Student: The target is a tetratricopeptide repeat protein from Chloroflexota: MNNQQDMDAKIGQAWKAHYDGDDASAVEMFLQLVEEDPNNIDALWGLGLSYRDLDDLENAVQAFQRVKELVTRLLETEAGELGRYFMLNRMVDQQLQQIGDFLG

The starting binder is this nanobody, with both chains numbered sequentially: DVQLVESGGGLVQPGGSLRLSCAASESISGFFGMAWYRQGPGEQRELVAVIFARDNTDYADSVKGRFTISRDNAKNMVYLLMSNLRPEDTAVYYCNRLFGDPWGQGTQVTVSS

Computed backbone of the complex, before any changes:
């Protein structure tokens, strides 16, 4: 399941599970995607949101921290598409702040 | 693979309006977000608008109040309504998943007097 067509379909299926409220399945699907590509920001972001919906805040933080690490490097290395990573950087900071405030 | 085809660009005078369309070959309702990007001459591609699965939206500061992103999940369409256009809005506009690759051909918008 390693070609690009399979990856796009799997990402779509995982996000659909998340939006349908089946976050247990979404986590399983996003974890599979991260196993295939540990730097898949789309899957890591979905994983974090799905863990948060399950109230698994420790694993949600771990996923968001991976996103933060990756996006920080992309912003520092002058990677293209700075607009999307600038937005993601803001979004992940908001998630980490909100969870950090909650956990104390 | 999801195919995305942008259309609706053209030449318009400052202050004018255009509506861009993005036709997807597959369902777009399952994705985290769909977005419009633009790339001006000699510039990096920048995000201008995003619409999330629950229809909340966000915009680049440079287009807030002038651009509106929307979608029609039944038709697999994403739209960008651009109002009060300025020469600085001249660019090739692309539609994609928020974090997607690769890119389509885009649609050229040229704002000039």
């Amino acid at each position: 399941m390693n070609n690009q067509q399979d990856m796009d379909a799997k990402i779509g299926q995982a996000w659909k599970a998340h939006y349908d409220g089946d976050d247990a399945s979404a986590v399983e699907m996003f974890l599979q995607l991260v196993e295939e590509d540990p730097n898949n920001i789309d899957a890591l972001w979905g994983l974090g949101l799905s863990y948060r919906d399950l109230d698994d805040l420790e694993n949600a933080v771990q996923a968001f921290q991976r996103v933060k690490e990756l996006v920080t490097r992309l912003l520092e290395t002058e990677a293209g598409e700075l607009g999307r990573y600038f937005m993601l950087n803001r979004m992940v900071d908001q998630q980490l702040q909100q969870i950090g405030d909650f956990l104390g | 693979d999801v195919q995305l085809v942008e259309s609706g660009g053209g030449l318009v005078q400052p202050g004018g309006s255009l509506r861009l369309s993005c036709a997807a070959s597959e369902s777009i309702s399952g994705f985290f977000g769909m977005a419009w990007y633009r790339q001006g001459p000699g510039e990096q591609r920048e995000l201008v608008a995003v619409i999330f699965a629950r229809d909340n939206t966000d915009y680049a500061d440079s287009v807030k109040g002038r651009f509106t992103i929307s979608r029609d999940n039944a038709k697999n369409m994403v739209y960008l309504l651009m109002s009060n256009l300025r020469p600085e809005d001249t660019a090739v506009y692309y539609c994609n998943r928020l974090f997607g690759d690769p890119w389509g051909q885009g649609t050229q918008v040229t704002v000039s007097s």

Tutor: Every structure and outcome here comes from computation, with no assay behind it.

Student: What's the likely effect of L98Y, in the binder's CDR3?

Tutor: The starting design has no reliable pose on the target, so L98's partners are unknown. The edit likely brings a loss in predicted binding. The tyrosine version can't be placed reliably either, so no contacts explain the loss. The starting design remains the incumbent.

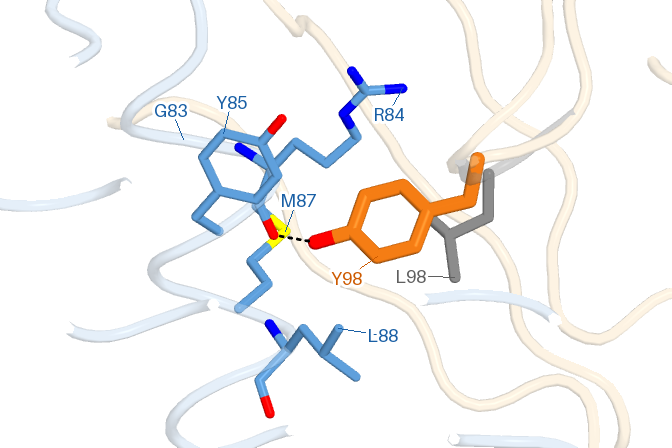
L98Y is shown with the old side chain in gray, the new one in orange, and target residues R84, Y85, M87 and L88 in blue. Each close-up shows one of several predicted models, with close polar atoms joined by dashes; the discussion ignores those that don't recur across predictions.

Student: Any binding penalty from F31I, in CDR1?

Tutor: F31's contacts are just as uncertain. Yes, a penalty is predicted. Trading the aromatic ring for a branched aliphatic chain leaves the pose unresolved and the cause unclear, and F31 stays.

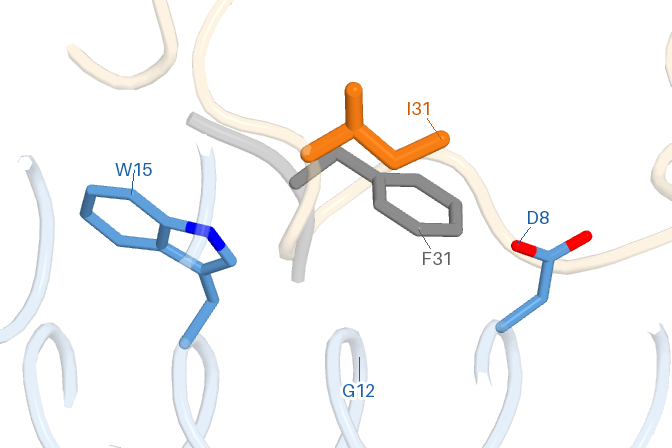
F31I is shown with target residues D8, G12 and W15.

Student: Is the D58W/G100E design a poorer binder than the incumbent?

Tutor: Neither D58 in CDR2 nor G100 in CDR3 has an assignable partner. Yes, it is predicted to bind more poorly, and both edits are dropped. There is still no trustworthy pose, and the effects of the bulky ring and the new acid can't be separated.

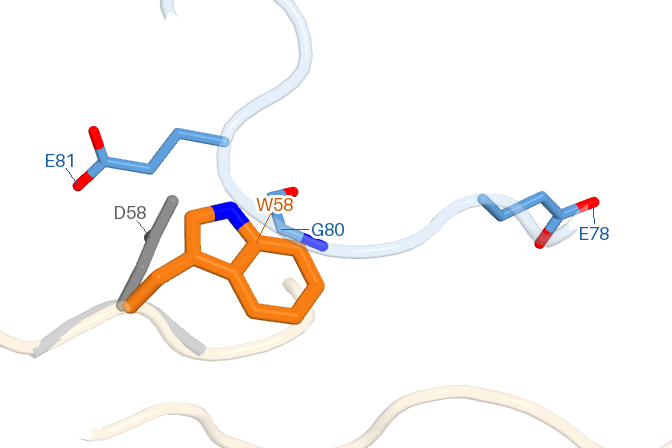
D58W is shown with target residues E78, G80 and E81, with the old binder laid onto the new pose.

Student: Tell me what R97G does to affinity for the target.

Tutor: R97 starts CDR3, with contacts unknown. The edit lowers predicted affinity, so the arginine stays. Glycine might loosen the loop, but with the complex still unresolved, that is a guess.

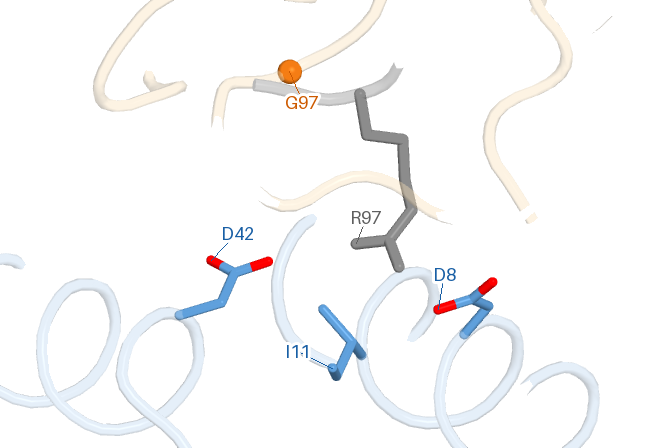
R97G is shown with target residues D8, I11 and D42.

Student: What's the likely effect of G30S/F32P?

Tutor: Both sit in CDR1, without known partners. A gain in binding is predicted, making this the incumbent. The binder now takes a definite pose, with S30 against target G12 and P32 against target W15 and D42. Both edits restrict the backbone and may steady the loop, or removing the phenyl ring may ease a poor fit. Neither can take the credit alone.

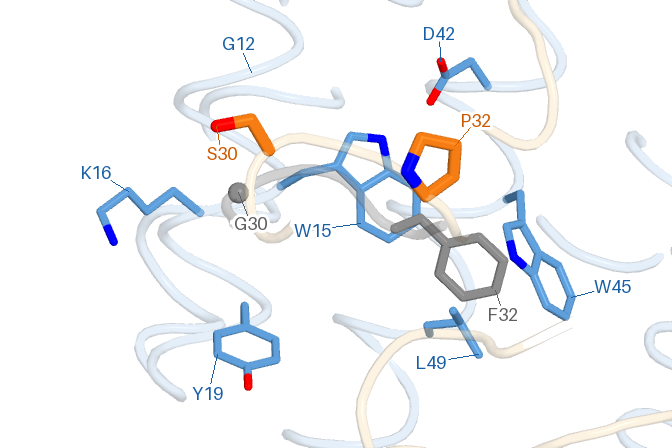
G30S/F32P is shown with target residues including G12, W15, Y19 and D42.

Student: Any binding penalty from F52I/A53G, in CDR2?

Tutor: Binder F52 rests on target W45 and M91, while A53 grazes target H18. There's no penalty; the prediction is a large bonus, and both edits carry forward. I52 keeps the same partners, and G53 lightly touches target W15 and Y19. Binder V50 gains packing with target M91, and binder L98 with target L88, although binder R54 loses a salt bridge to target D23. Smaller side chains plausibly let the whole face settle closer to the target's helices.

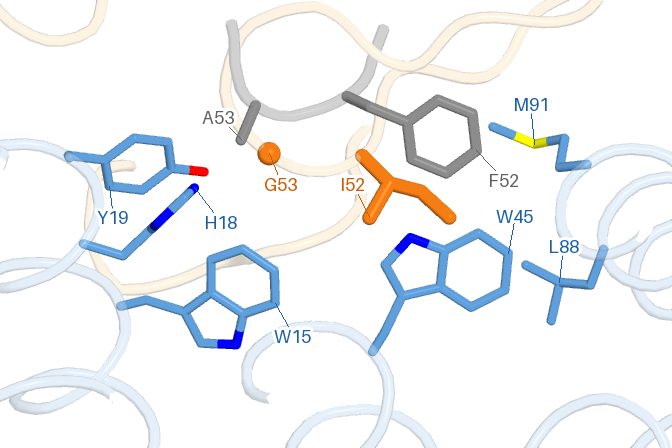
F52I/A53G is shown with target residues W15, H18, Y19, W45, L88 and M91.

Student: Is S30R/D58N a poorer binder than the incumbent?

Tutor: Binder S30 now only brushes target G12, while D58 lies against target M87 and M91 and forms a salt bridge with target R90. No, predicted binding is equivalent, so the incumbent stands. R30 packs against target G12, and N58 keeps both methionines while hydrogen bonding to target R90. Binder L98 loses its packing with target R84. Small gains and losses may cancel.

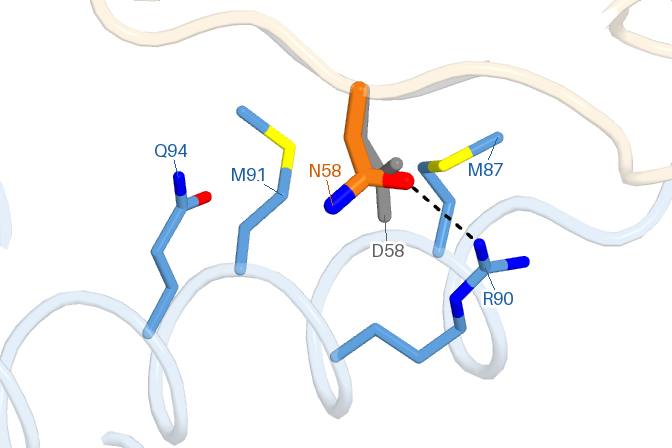
D58N is shown with target residues M87, R90, M91 and Q94.

Student: Tell me what D101S does to affinity.

Tutor: D101, in CDR3, makes no consistent contact with the target. The edit lowers predicted affinity and is dropped. Serine finds no steady partner either, so the contacts don't explain this. Perhaps the aspartate helps hold the loop's shape.

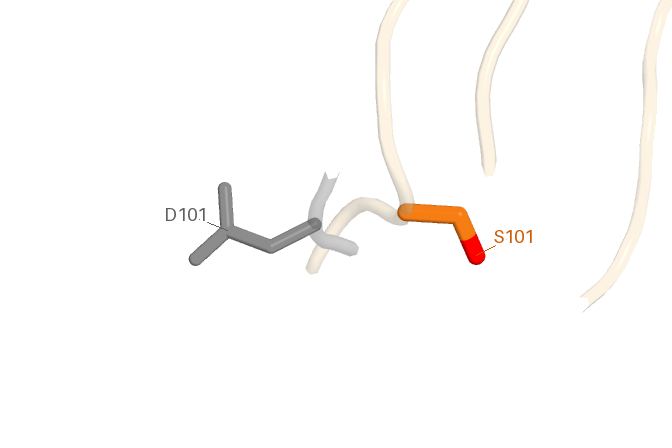
D101S is shown with no target residue near enough to draw.

Student: What's the likely effect of N56Y?

Tutor: N56, in CDR2, sits against target Q95. A large loss in binding is predicted, so the asparagine stays. Y56 keeps that contact and reaches target L49, but binder R54 loses its hydrogen bond to the backbone of target H18. The ring may push the loop out of position, costing more than the extra packing returns.

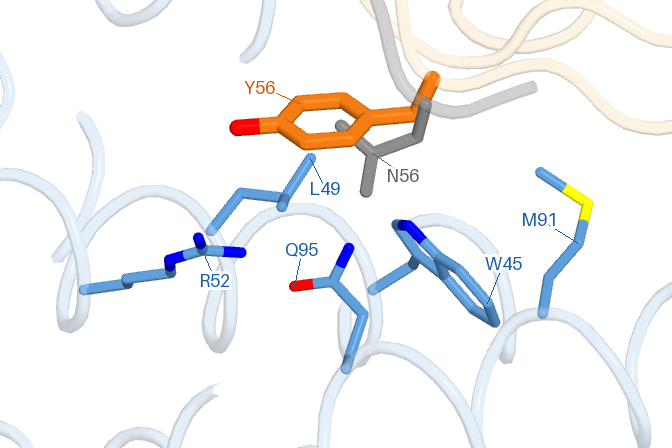
N56Y is shown with target residues W45, L49, R52, M91 and Q95.

Student: Any binding penalty from F31L/G53L?

Tutor: Binder F31 skims target Y19, and G53 skims target W15 and Y19. Yes, a heavy penalty is predicted, and the incumbent is unchanged. The binder no longer has a dependable pose. Leucine may not fit where glycine approaches those rings, though F31L could contribute too.

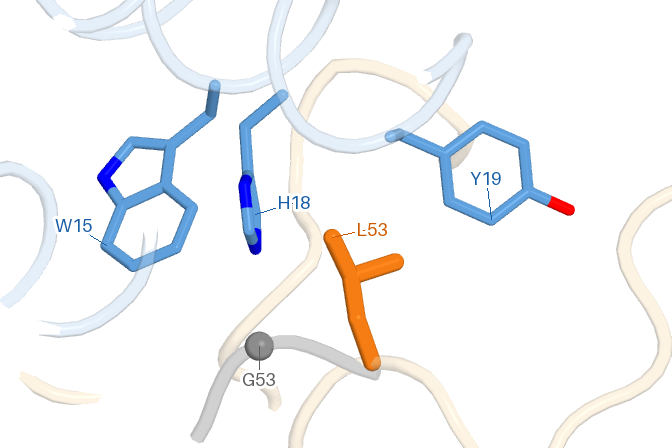
G53L is shown with target residues W15, H18 and Y19.

Student: Is P32Y/G53W a poorer binder than the incumbent?

Tutor: Binder P32 lies on target W15 and D42, with G53 just reaching target W15 and Y19. Yes, it is predicted to be far poorer, and neither edit is kept. The pose again becomes uncertain. Two large rings probably crowd the area around target W15, but their shares of the loss are unknown.

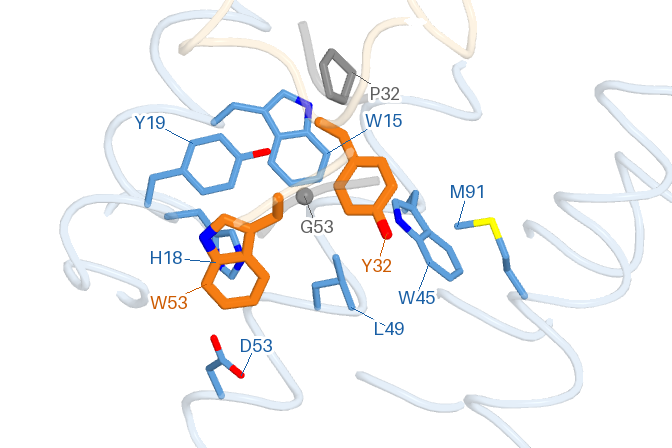
P32Y/G53W is shown with target residues including W15, H18, Y19 and W45.

Student: Tell me what G53R/F99Y does to affinity.

Tutor: Binder G53 has those same light contacts, and F99 in CDR3 nestles against target R84, Y85 and L88. The pair sharply lowers predicted affinity and is dropped. No reliable pose remains. Arginine may be too large for the glycine's place, and the tyrosine hydroxyl may suit its surroundings poorly, but this design tests neither alone.

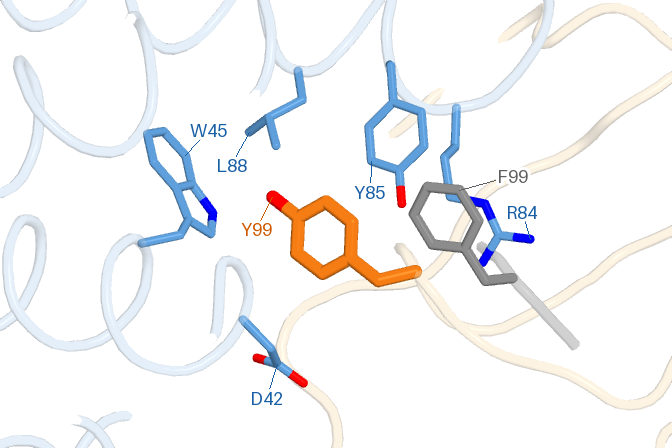
F99Y is shown with target residues D42, W45, R84, Y85 and L88.

Student: What's the likely effect of V50L?

Tutor: V50, in CDR2, touches target M87 and M91. A gain in binding is expected, and L50 joins the incumbent. Leucine meets the same methionines, and its longer nonpolar chain probably fills the space beside them better. Elsewhere, binder S29 gains a backbone-to-backbone hydrogen bond with target K16, while binder R54 loses its bond to the backbone of target Y19, suggesting a small shift in seating.

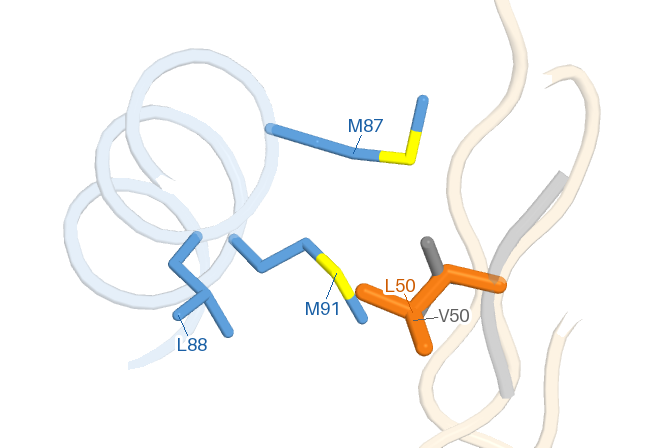
V50L is shown with target residues M87, L88 and M91.

Student: Any binding penalty from R54K, in CDR2?

Tutor: Binder R54 hydrogen bonds to the backbone of target H18, lies against target Y19 and forms a salt bridge with target D53. Yes, a penalty is predicted, so R54 stays. Lysine merely brushes target Y19, and the binder's framework Y37 trades its hydrogen bond to target R84 for packing. Charge alone seems insufficient: arginine's flat guanidinium group can engage several partners in a way lysine's amine apparently can't here.

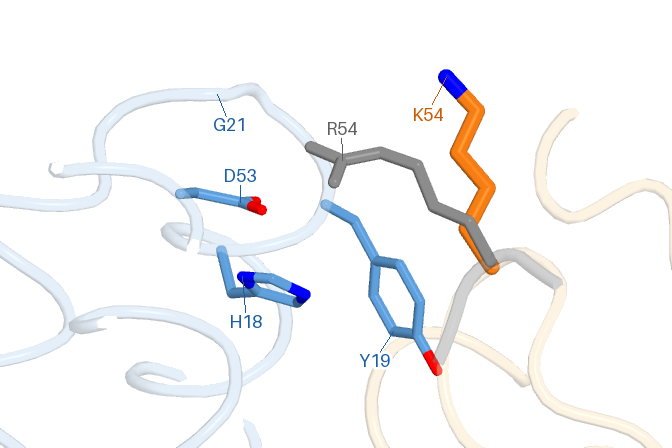
R54K is shown with target residues H18, Y19, G21 and D53.

Student: Is the G53F design a poorer binder than the incumbent?

Tutor: Binder G53 now has glancing contact with target W15, Y19 and L49. Yes, modelled binding is far poorer, and glycine stays. The binder can't be placed with confidence. Here the edit stands alone, so a large side chain at this position is enough to cause the loss. A lack of room would also fit the leucine, tryptophan and arginine designs, as would a backbone turn that favors glycine.

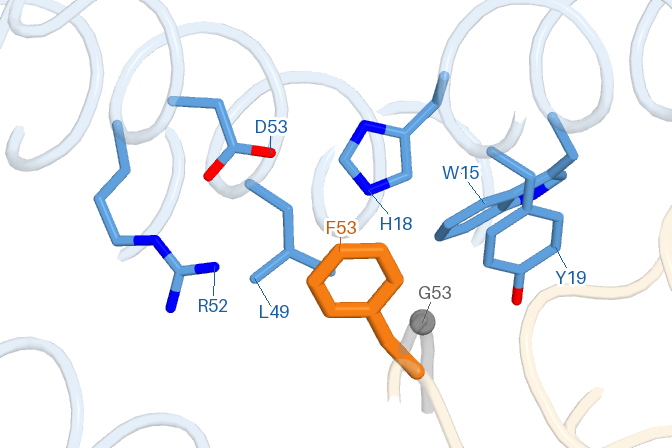
G53F is shown with target residues including W15, H18, Y19 and L49.

Student: Tell me what P32M does to affinity.

Tutor: Binder P32 rests on target W15 and D42, and its backbone hydrogen bonds to target Y19. The edit raises predicted affinity and carries forward. M32 keeps all of that and also reaches target W45. Proline's rigidity therefore looks dispensable. A slender, flexible chain may fit among the tryptophans where phenylalanine or tyrosine would sit awkwardly, though those rings were only compared alongside other edits.

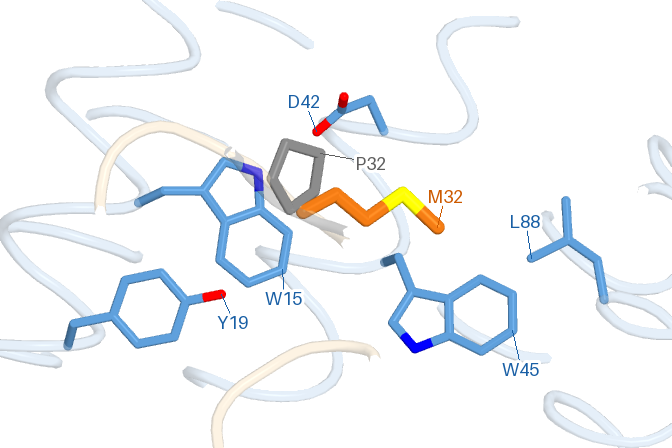
P32M is shown with target residues W15, Y19, D42, W45 and L88.

Student: What's the likely effect of S27N?

Tutor: S27, in CDR1, only just reaches target K16. No real change in binding is predicted, so the incumbent stands. N27 has no consistent target contact, which suggests the serine's light touch contributes little.

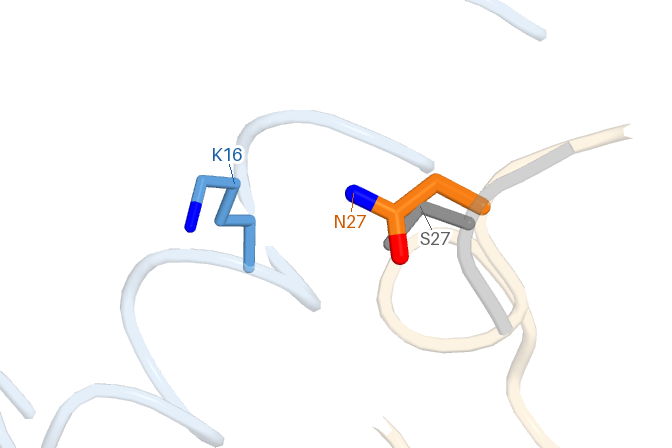
S27N is shown with target residue K16.

Student: Any binding penalty from L50E/D58K?

Tutor: Binder L50 and D58 both lean on target M87 and M91, and D58 pairs with target R90. Yes, the predicted penalty is large, and both edits are dropped. The pose becomes unreliable. Glutamate would put a charge against the methionines, and lysine would face a positive arginine. Either could account for the loss.

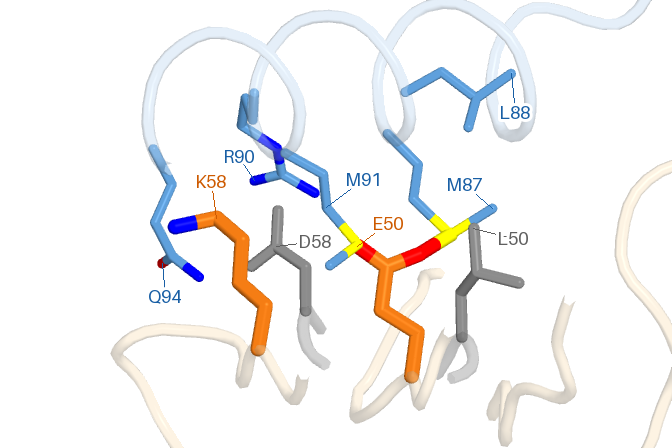
L50E/D58K is shown with target residues M87, L88, R90, M91 and Q94.

Student: Which design comes out best overall?

Tutor: The one carrying G30S/F32M/V50L/F52I/A53G. It has a confidently modelled interface and is predicted to bind far better than the start.

Its sequence is: DVQLVESGGGLVQPGGSLRLSCAASESISSFMGMAWYRQGPGEQRELVALIIGRDNTDYADSVKGRFTISRDNAKNMVYLLMSNLRPEDTAVYYCNRLFGDPWGQGTQVTVSS

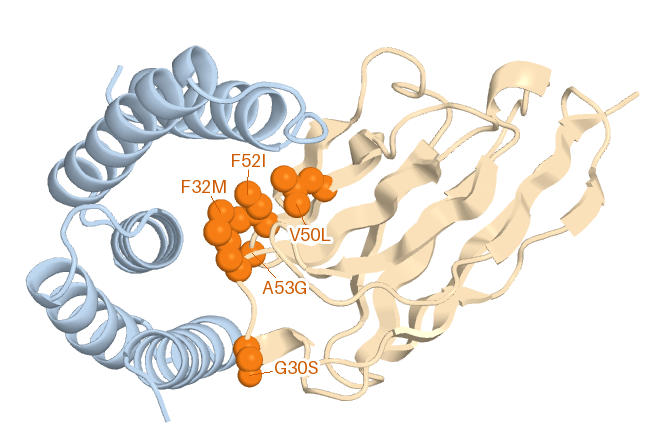
The final complex is shown with the target in pale blue, the binder in pale orange, and side chains that differ from the start as orange spheres.

Student: So what does this target want from a binder?

Tutor: The predictions favor medium-sized nonpolar side chains against its helices. Binder M32 meets target W15, D42 and W45, binder I52 spans target W45 and M91, and binder L50 covers target M87 and M91. In CDR3, L98 and F99 lie against target R84 and L88, with F99 also on target Y85. Glycine is favored at binder position 53, apparently allowing a close approach.

Polar contacts surround that packing. The predictions favor arginine at binder position 54, for target H18, Y19 and D53, and asparagine at 56, for target Q95. At binder position 58, aspartate pairs with target R90, and asparagine appears tolerable. The CDR1 backbone hydrogen bonds to target K16 and Y19. The binder's framework takes part too, though no edit tests it: Y37 and L47 meet target L82 and R84, D61 pairs with target R90, and R71 bonds to target Y19.

The predictions argue against bulk at binder position 53, tyrosine at 56, lysine at 54 and serine at 101. They also disfavor combining an acid at binder position 50, beside the target's methionines, with a positive charge at 58, opposite target R90.